Reviewing a minibinder against a bacterial integron gene cassette protein

The binder covers a surface made of a short helical stretch, several strands and neighbouring loops on a bacterial integron gene cassette protein. Arginines and lysines are plentiful there, mixed with aromatic, aliphatic and a few acidic side chains. All structures and effects on binding described here come from prediction, with no laboratory measurement behind them.

Target sequence: MSEYKFTQYFENDVLLKRPYLKKEWCIRVIQNPLKCEPQENNRFRFWGIIPEFDNKILRVITLENKTTIHNAFPDRRFKL

Starting binder, 84 residues: SAFAKYLYNKLLYKLEQDRLDEFDVFKLMNSLGVEVEEDEEEAEQEDQEQQQLEQLDENSPEYREIRKRRTLRVIERFYKKLAQ

At the start, the binder's second helix lies against target D13, L16 and K17, while its acidic third helix runs from target R77 past F73 and R59 to R43 and H70. Each mutant is built on and compared with the baseline, the best design up to that point. Swaps always refer to binder residues.

In the A43L mutant, predicted recognition of the target is about equal to the baseline's. Alanine at this third-helix position rests against target F73, and leucine does the same. There appears to be room for a larger nonpolar group but no reward for it, so alanine stays.

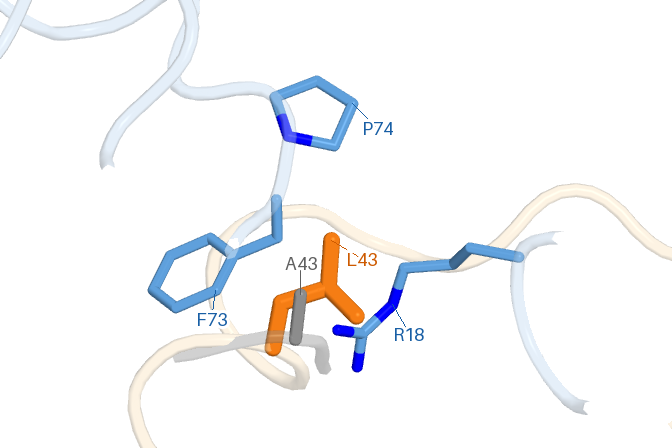
A43L beside target R18, F73 and P74, with the old side chain gray, the new one orange and target residues blue. Dashes in these pictures mark polar contacts in a single prediction; the text goes by what most predictions agree on, which may be fewer bonds.

The predicted effect of E54K is highly unfavorable for binding. E54, further along the third helix, forms a salt bridge with target R43 and a hydrogen bond with H70. With lysine, no reliable bound arrangement emerges. Placing a positive charge beside the arginine is a plausible cause.

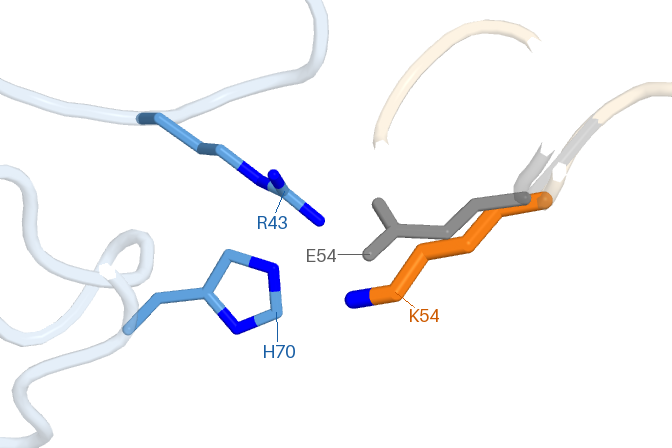
E54K laid onto the earlier design's pose, with target R43 and H70.

The E38Q mutant is expected to bind about as strongly as the baseline. This loop residue trades its salt bridge to target R18 for a hydrogen bond to the same arginine. A neutral polar partner seems sufficient here, but the swap is not adopted.

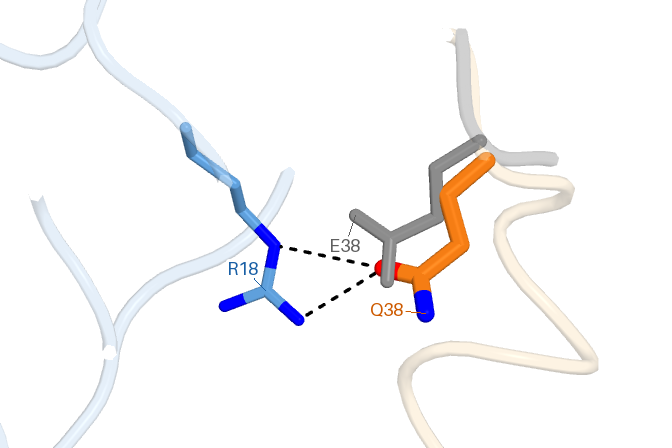
E38Q with target R18.

According to the prediction, F26K with E40R makes the binder worse at holding the target. In the second helix, F26 lies against target L16 and K17, which lysine only grazes. In the third, arginine pairs with target D75 but gives up a hydrogen bond to the R76 backbone and brings positive charge near R59 and R77. Either lost packing or repulsion could be responsible.

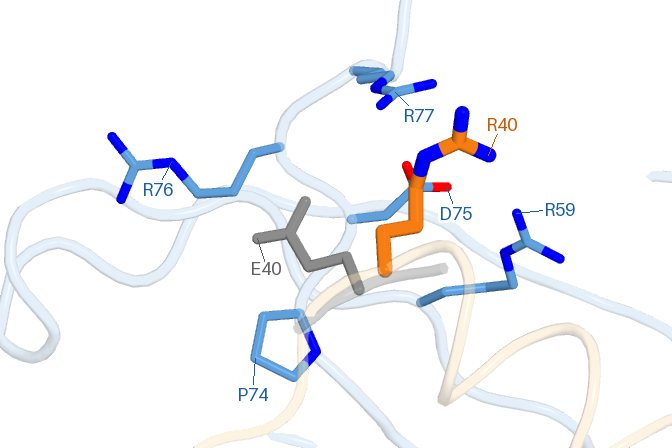
E40R with target R59, P74, D75, R76 and R77.

If E46Y goes ahead, the baseline is predicted to remain the better binder. E46, in the third helix, hardly reaches target K17 and R18, whereas tyrosine settles against Y9 and K17. However, binder E22 loses its salt bridge to K17, and binder F23 leaves target L16. The ring may disturb more than it adds.

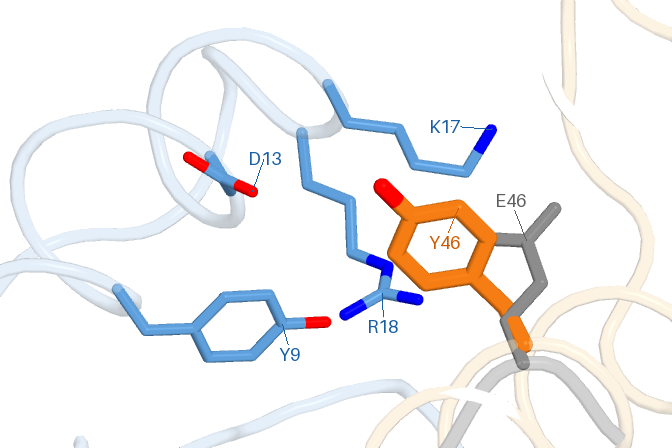
E46Y with target Y9, D13, K17 and R18.

With Q50K, modelled recognition of the target is poorer than the baseline's. Both glutamine and lysine lie against target Y9 from the third helix, so the contacts do not explain the decline.

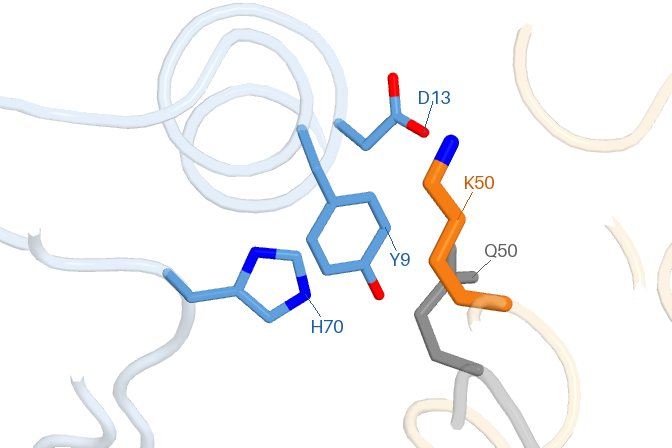
Q50K with target Y9, D13 and H70.

The computed effect of F26Y with E46D is favorable for binding. Tyrosine preserves the aromatic packing on target L16 and K17. Aspartate, though shorter than glutamate, forms salt bridges with both K17 and R18, apparently because its charge is better placed. That is a tempting explanation, but neither swap is tested alone. Both enter the baseline.

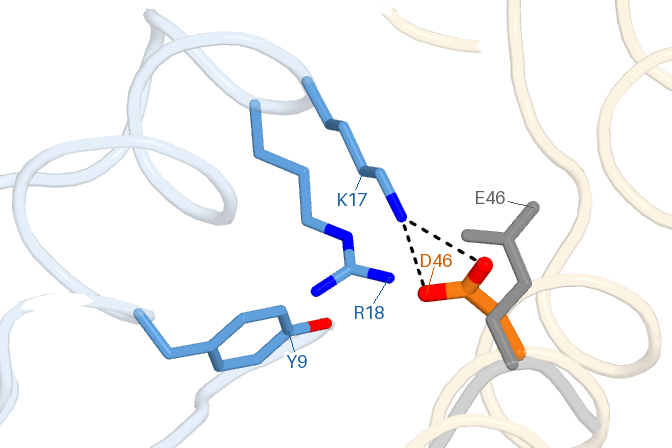
E46D with target Y9, K17 and R18.

The Q50L mutant is predicted to bind far more weakly than the baseline. Leucine keeps the contact with target Y9 and adds H70, yet binder Q51 loses its hold on target E40 and N41, and binder E22 loses its salt bridge to K17. Since lysine also fares poorly, this spot may prefer a neutral polar amide.

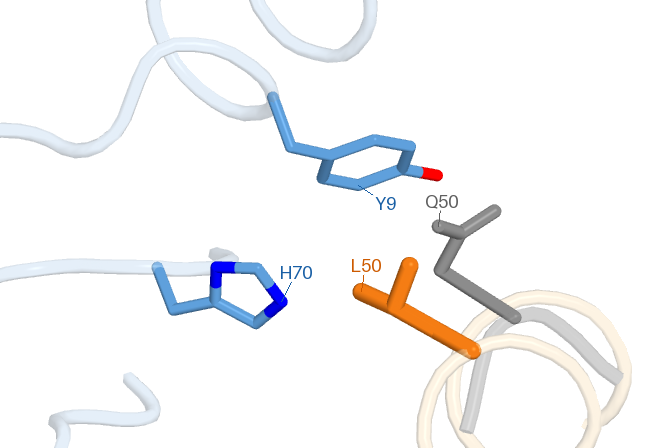
Q50L with target Y9 and H70.

By prediction, E54Q leaves the binder worse at holding the target. Glutamine has nearly the shape of glutamate, but it only brushes target R43 and drops the hydrogen bond to H70, which binder Q50 picks up. Together with the lysine result, this suggests that the negative charge itself matters.

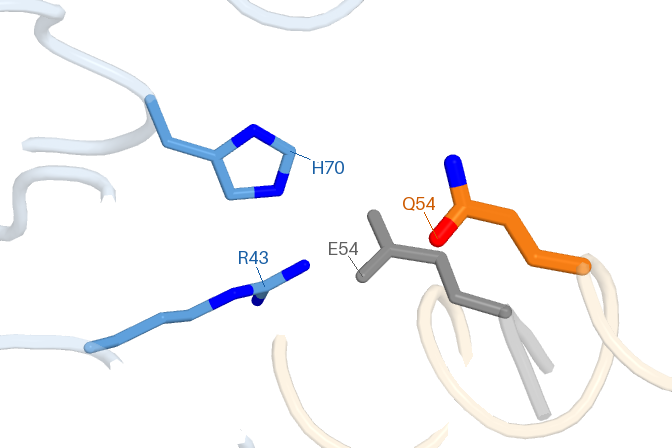
E54Q with target R43 and H70.

Set against a mutant carrying Y26E and D46Q, the baseline is expected to be the better binder. Glutamate at 26 loses target L16 and scarcely meets K17. Glutamine at 46 touches K17 but forms neither of aspartate's salt bridges. The ring and the charge disappear together, so their shares of the loss cannot be separated.

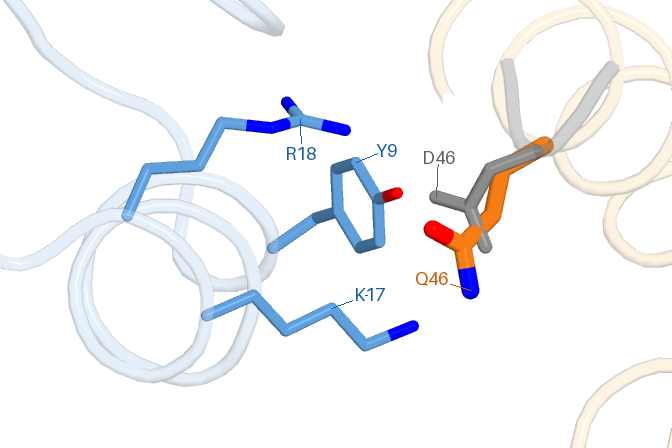
D46Q with target Y9, K17 and R18.

In the Q51M mutant, predicted recognition is roughly level with the baseline's. Q51, in the third helix, touches target E40 and hydrogen bonds to N41, while methionine simply leans on N41. The hydrogen bond seems replaceable by a flexible nonpolar contact, though glutamine is retained.

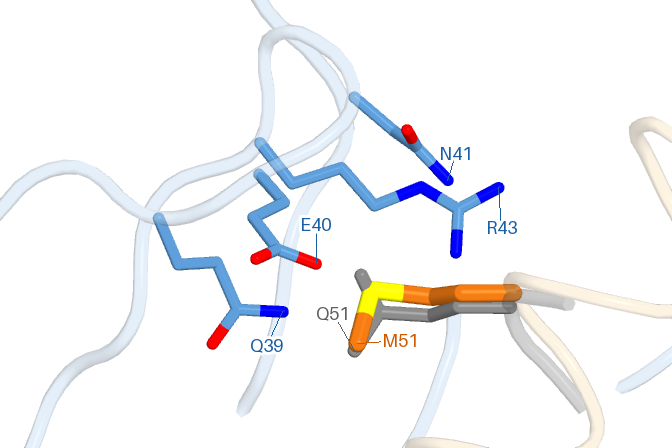
Q51M with target Q39, E40, N41 and R43.

The modelled effect of E41W with E44L is severely unfavorable for binding. These third-helix glutamates form salt bridges with target R77 and R59, respectively, and the mutant yields no trustworthy pose. Removing two charge pairs while adding hydrophobic bulk probably suits this basic patch badly, although either swap might dominate.

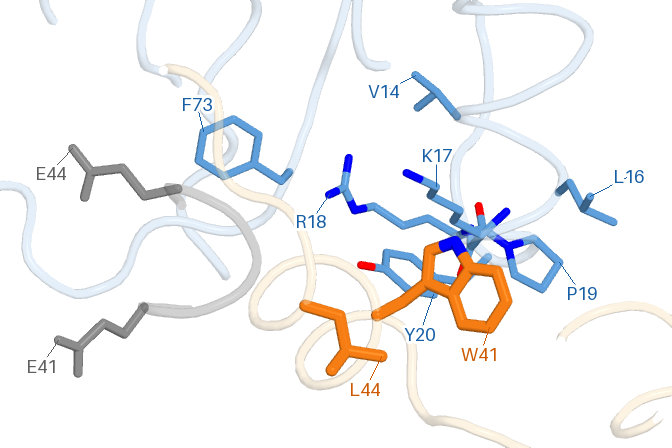
E41W and E44L laid onto the earlier design's pose, with target V14, L16, K17, R18, P19, Y20 and F73.

A mutant combining Q51F and E54I is computed to bind more weakly than the baseline. Phenylalanine rests on target N41 without the hydrogen bond, and isoleucine finds no lasting partner where glutamate held R43 and H70. Binder D46 also loses its salt bridge to target R18.

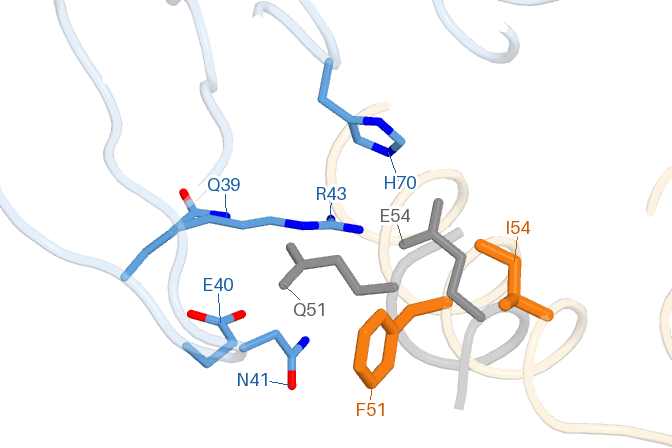
Q51F and E54I with target Q39, E40, N41, R43 and H70.

According to the prediction, Q51F alone also makes the binder worse at holding the target. The ring now lies against target R43, giving up glutamine's contacts with E40 and N41. Because methionine is tolerated, the trouble is more likely the rigid, bulky ring than the missing hydrogen bond.

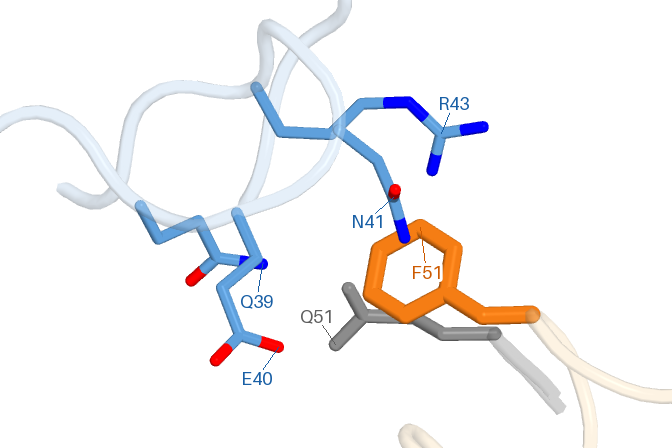
Q51F with target Q39, E40, N41 and R43.

If F23R goes ahead, the baseline is predicted to be outperformed. F23, in the second helix, lies across target D13, L16 and K17. Arginine keeps the L16 contact and forms a salt bridge with D13, so its long chain and charged tip appear to suit this mixed patch. Binder K27 also reaches L16, and binder N30 hydrogen bonds to that leucine's backbone. R23 joins the baseline.

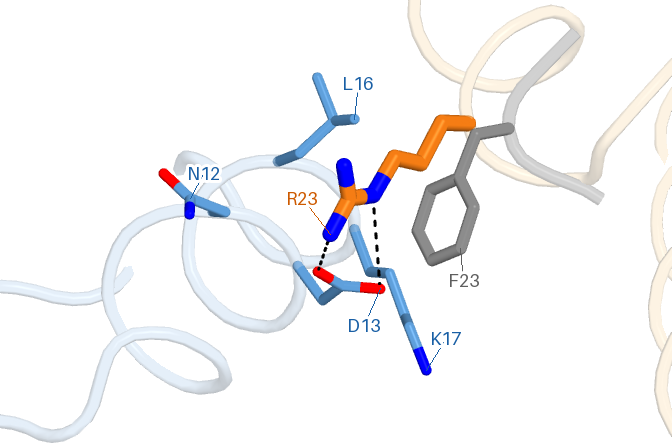
F23R with target N12, D13, L16 and K17.

With E35I, predicted recognition of the target improves on the baseline's. Glutamate in this loop has no consistent partner, whereas isoleucine nestles against target P19 and Y20. Nearby binder E37 gains salt bridges to target K56 and R76 and a contact with P74, suggesting that the nonpolar anchor helps seat the whole loop. I35 is carried forward.

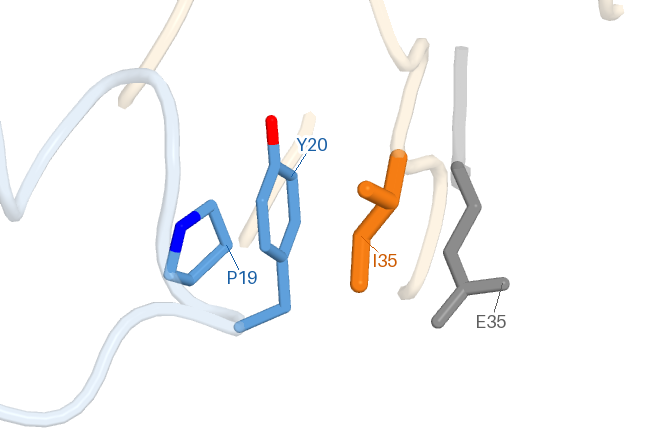
E35I with target P19 and Y20.

The computed effect of A43E is strongly unfavorable for binding. Glutamate still touches target F73 and adds salt bridges to K17 and R18, but binder D46 loses its own bridge to R18. Given that leucine is tolerated, charge is a likelier problem than size: the new acid may be partly buried and compete for partners already in use.

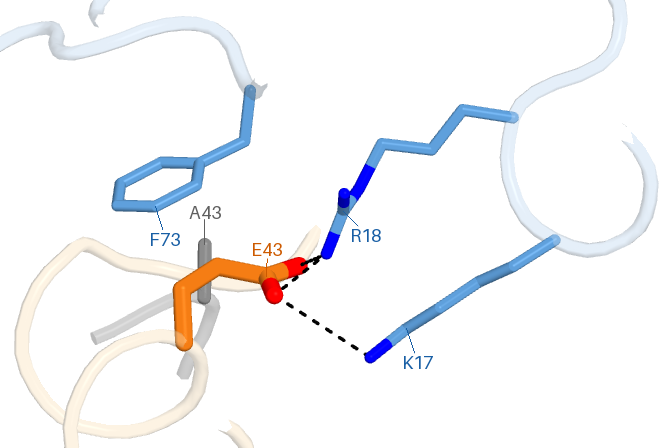
A43E with target K17, R18 and F73.

The mutant with E37Q and E54R is expected to bind much more weakly than the baseline. In the loop, glutamine replaces salt bridges to target K56 and R76 with a hydrogen bond to K56 and a contact with Y20. Arginine at 54 faces target R43 with like charge. This echoes E54K, though E37Q may contribute too.

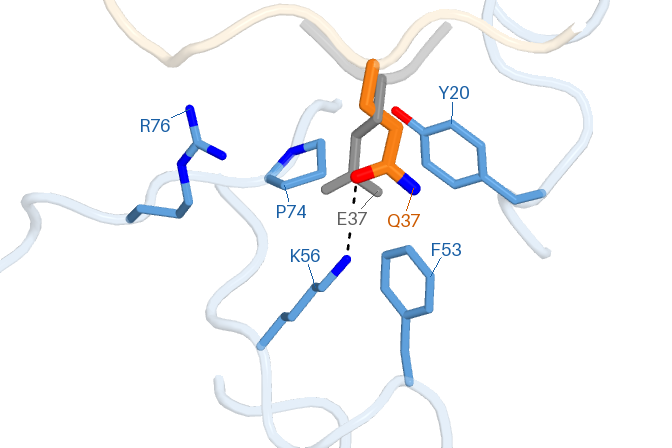
E37Q with target Y20, F53, K56, P74 and R76.

By prediction, K27I makes the binder no better or worse at holding the target. Both side chains lie against target L16 from the second helix. Lysine's hydrocarbon stem probably supplies enough nonpolar contact already, and it stays.

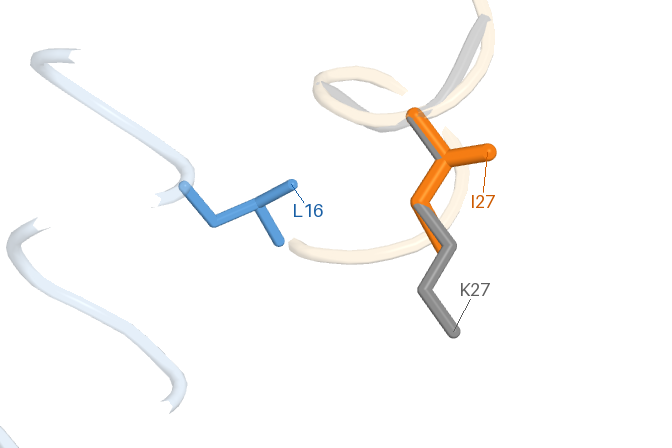
K27I with target L16.

The best design overall carries F23R, F26Y, E35I and E46D. It is predicted to bind far better than the starting binder, and its interface is modelled with confidence.

Final sequence: SAFAKYLYNKLLYKLEQDRLDERDVYKLMNSLGVIVEEDEEEAEQDDQEQQQLEQLDENSPEYREIRKRRTLRVIERFYKKLAQ

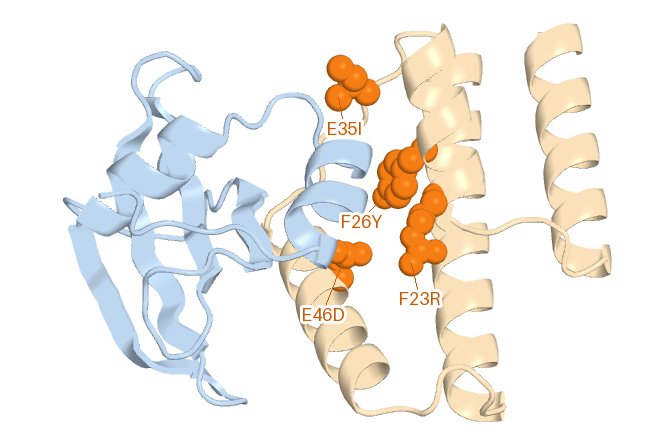
The final complex, with the target pale blue, the binder pale orange and side chains that differ from the start as orange spheres.

For this target, the predictions favor a binder that meets each basic patch with a well-placed acid. The clearest case is binder E54 opposite target R43 and H70. Binder E41 and E44 against target R77 and R59, D46 against K17 and R18, and E37 against K56 and R76 extend the pattern, though the evidence for them comes mostly from paired swaps. Around these, the predictions favor arginine at binder position 23 for target D13, an aromatic ring at 26 over L16 and K17, and a nonpolar side chain such as isoleucine at 35 on P19 and Y20.

Binder position 43 does best uncharged beside target F73, and 50 as glutamine beside Y9. There is some freedom at 27, 38 and 51. The predictions argue against removing or reversing the charge at 54, replacing both acids at 41 and 44 with hydrophobic residues, putting rings at 46 or 51, and crowding another acid into 43. A new contact appears most useful when it engages an unclaimed part of the target without displacing the contacts around it.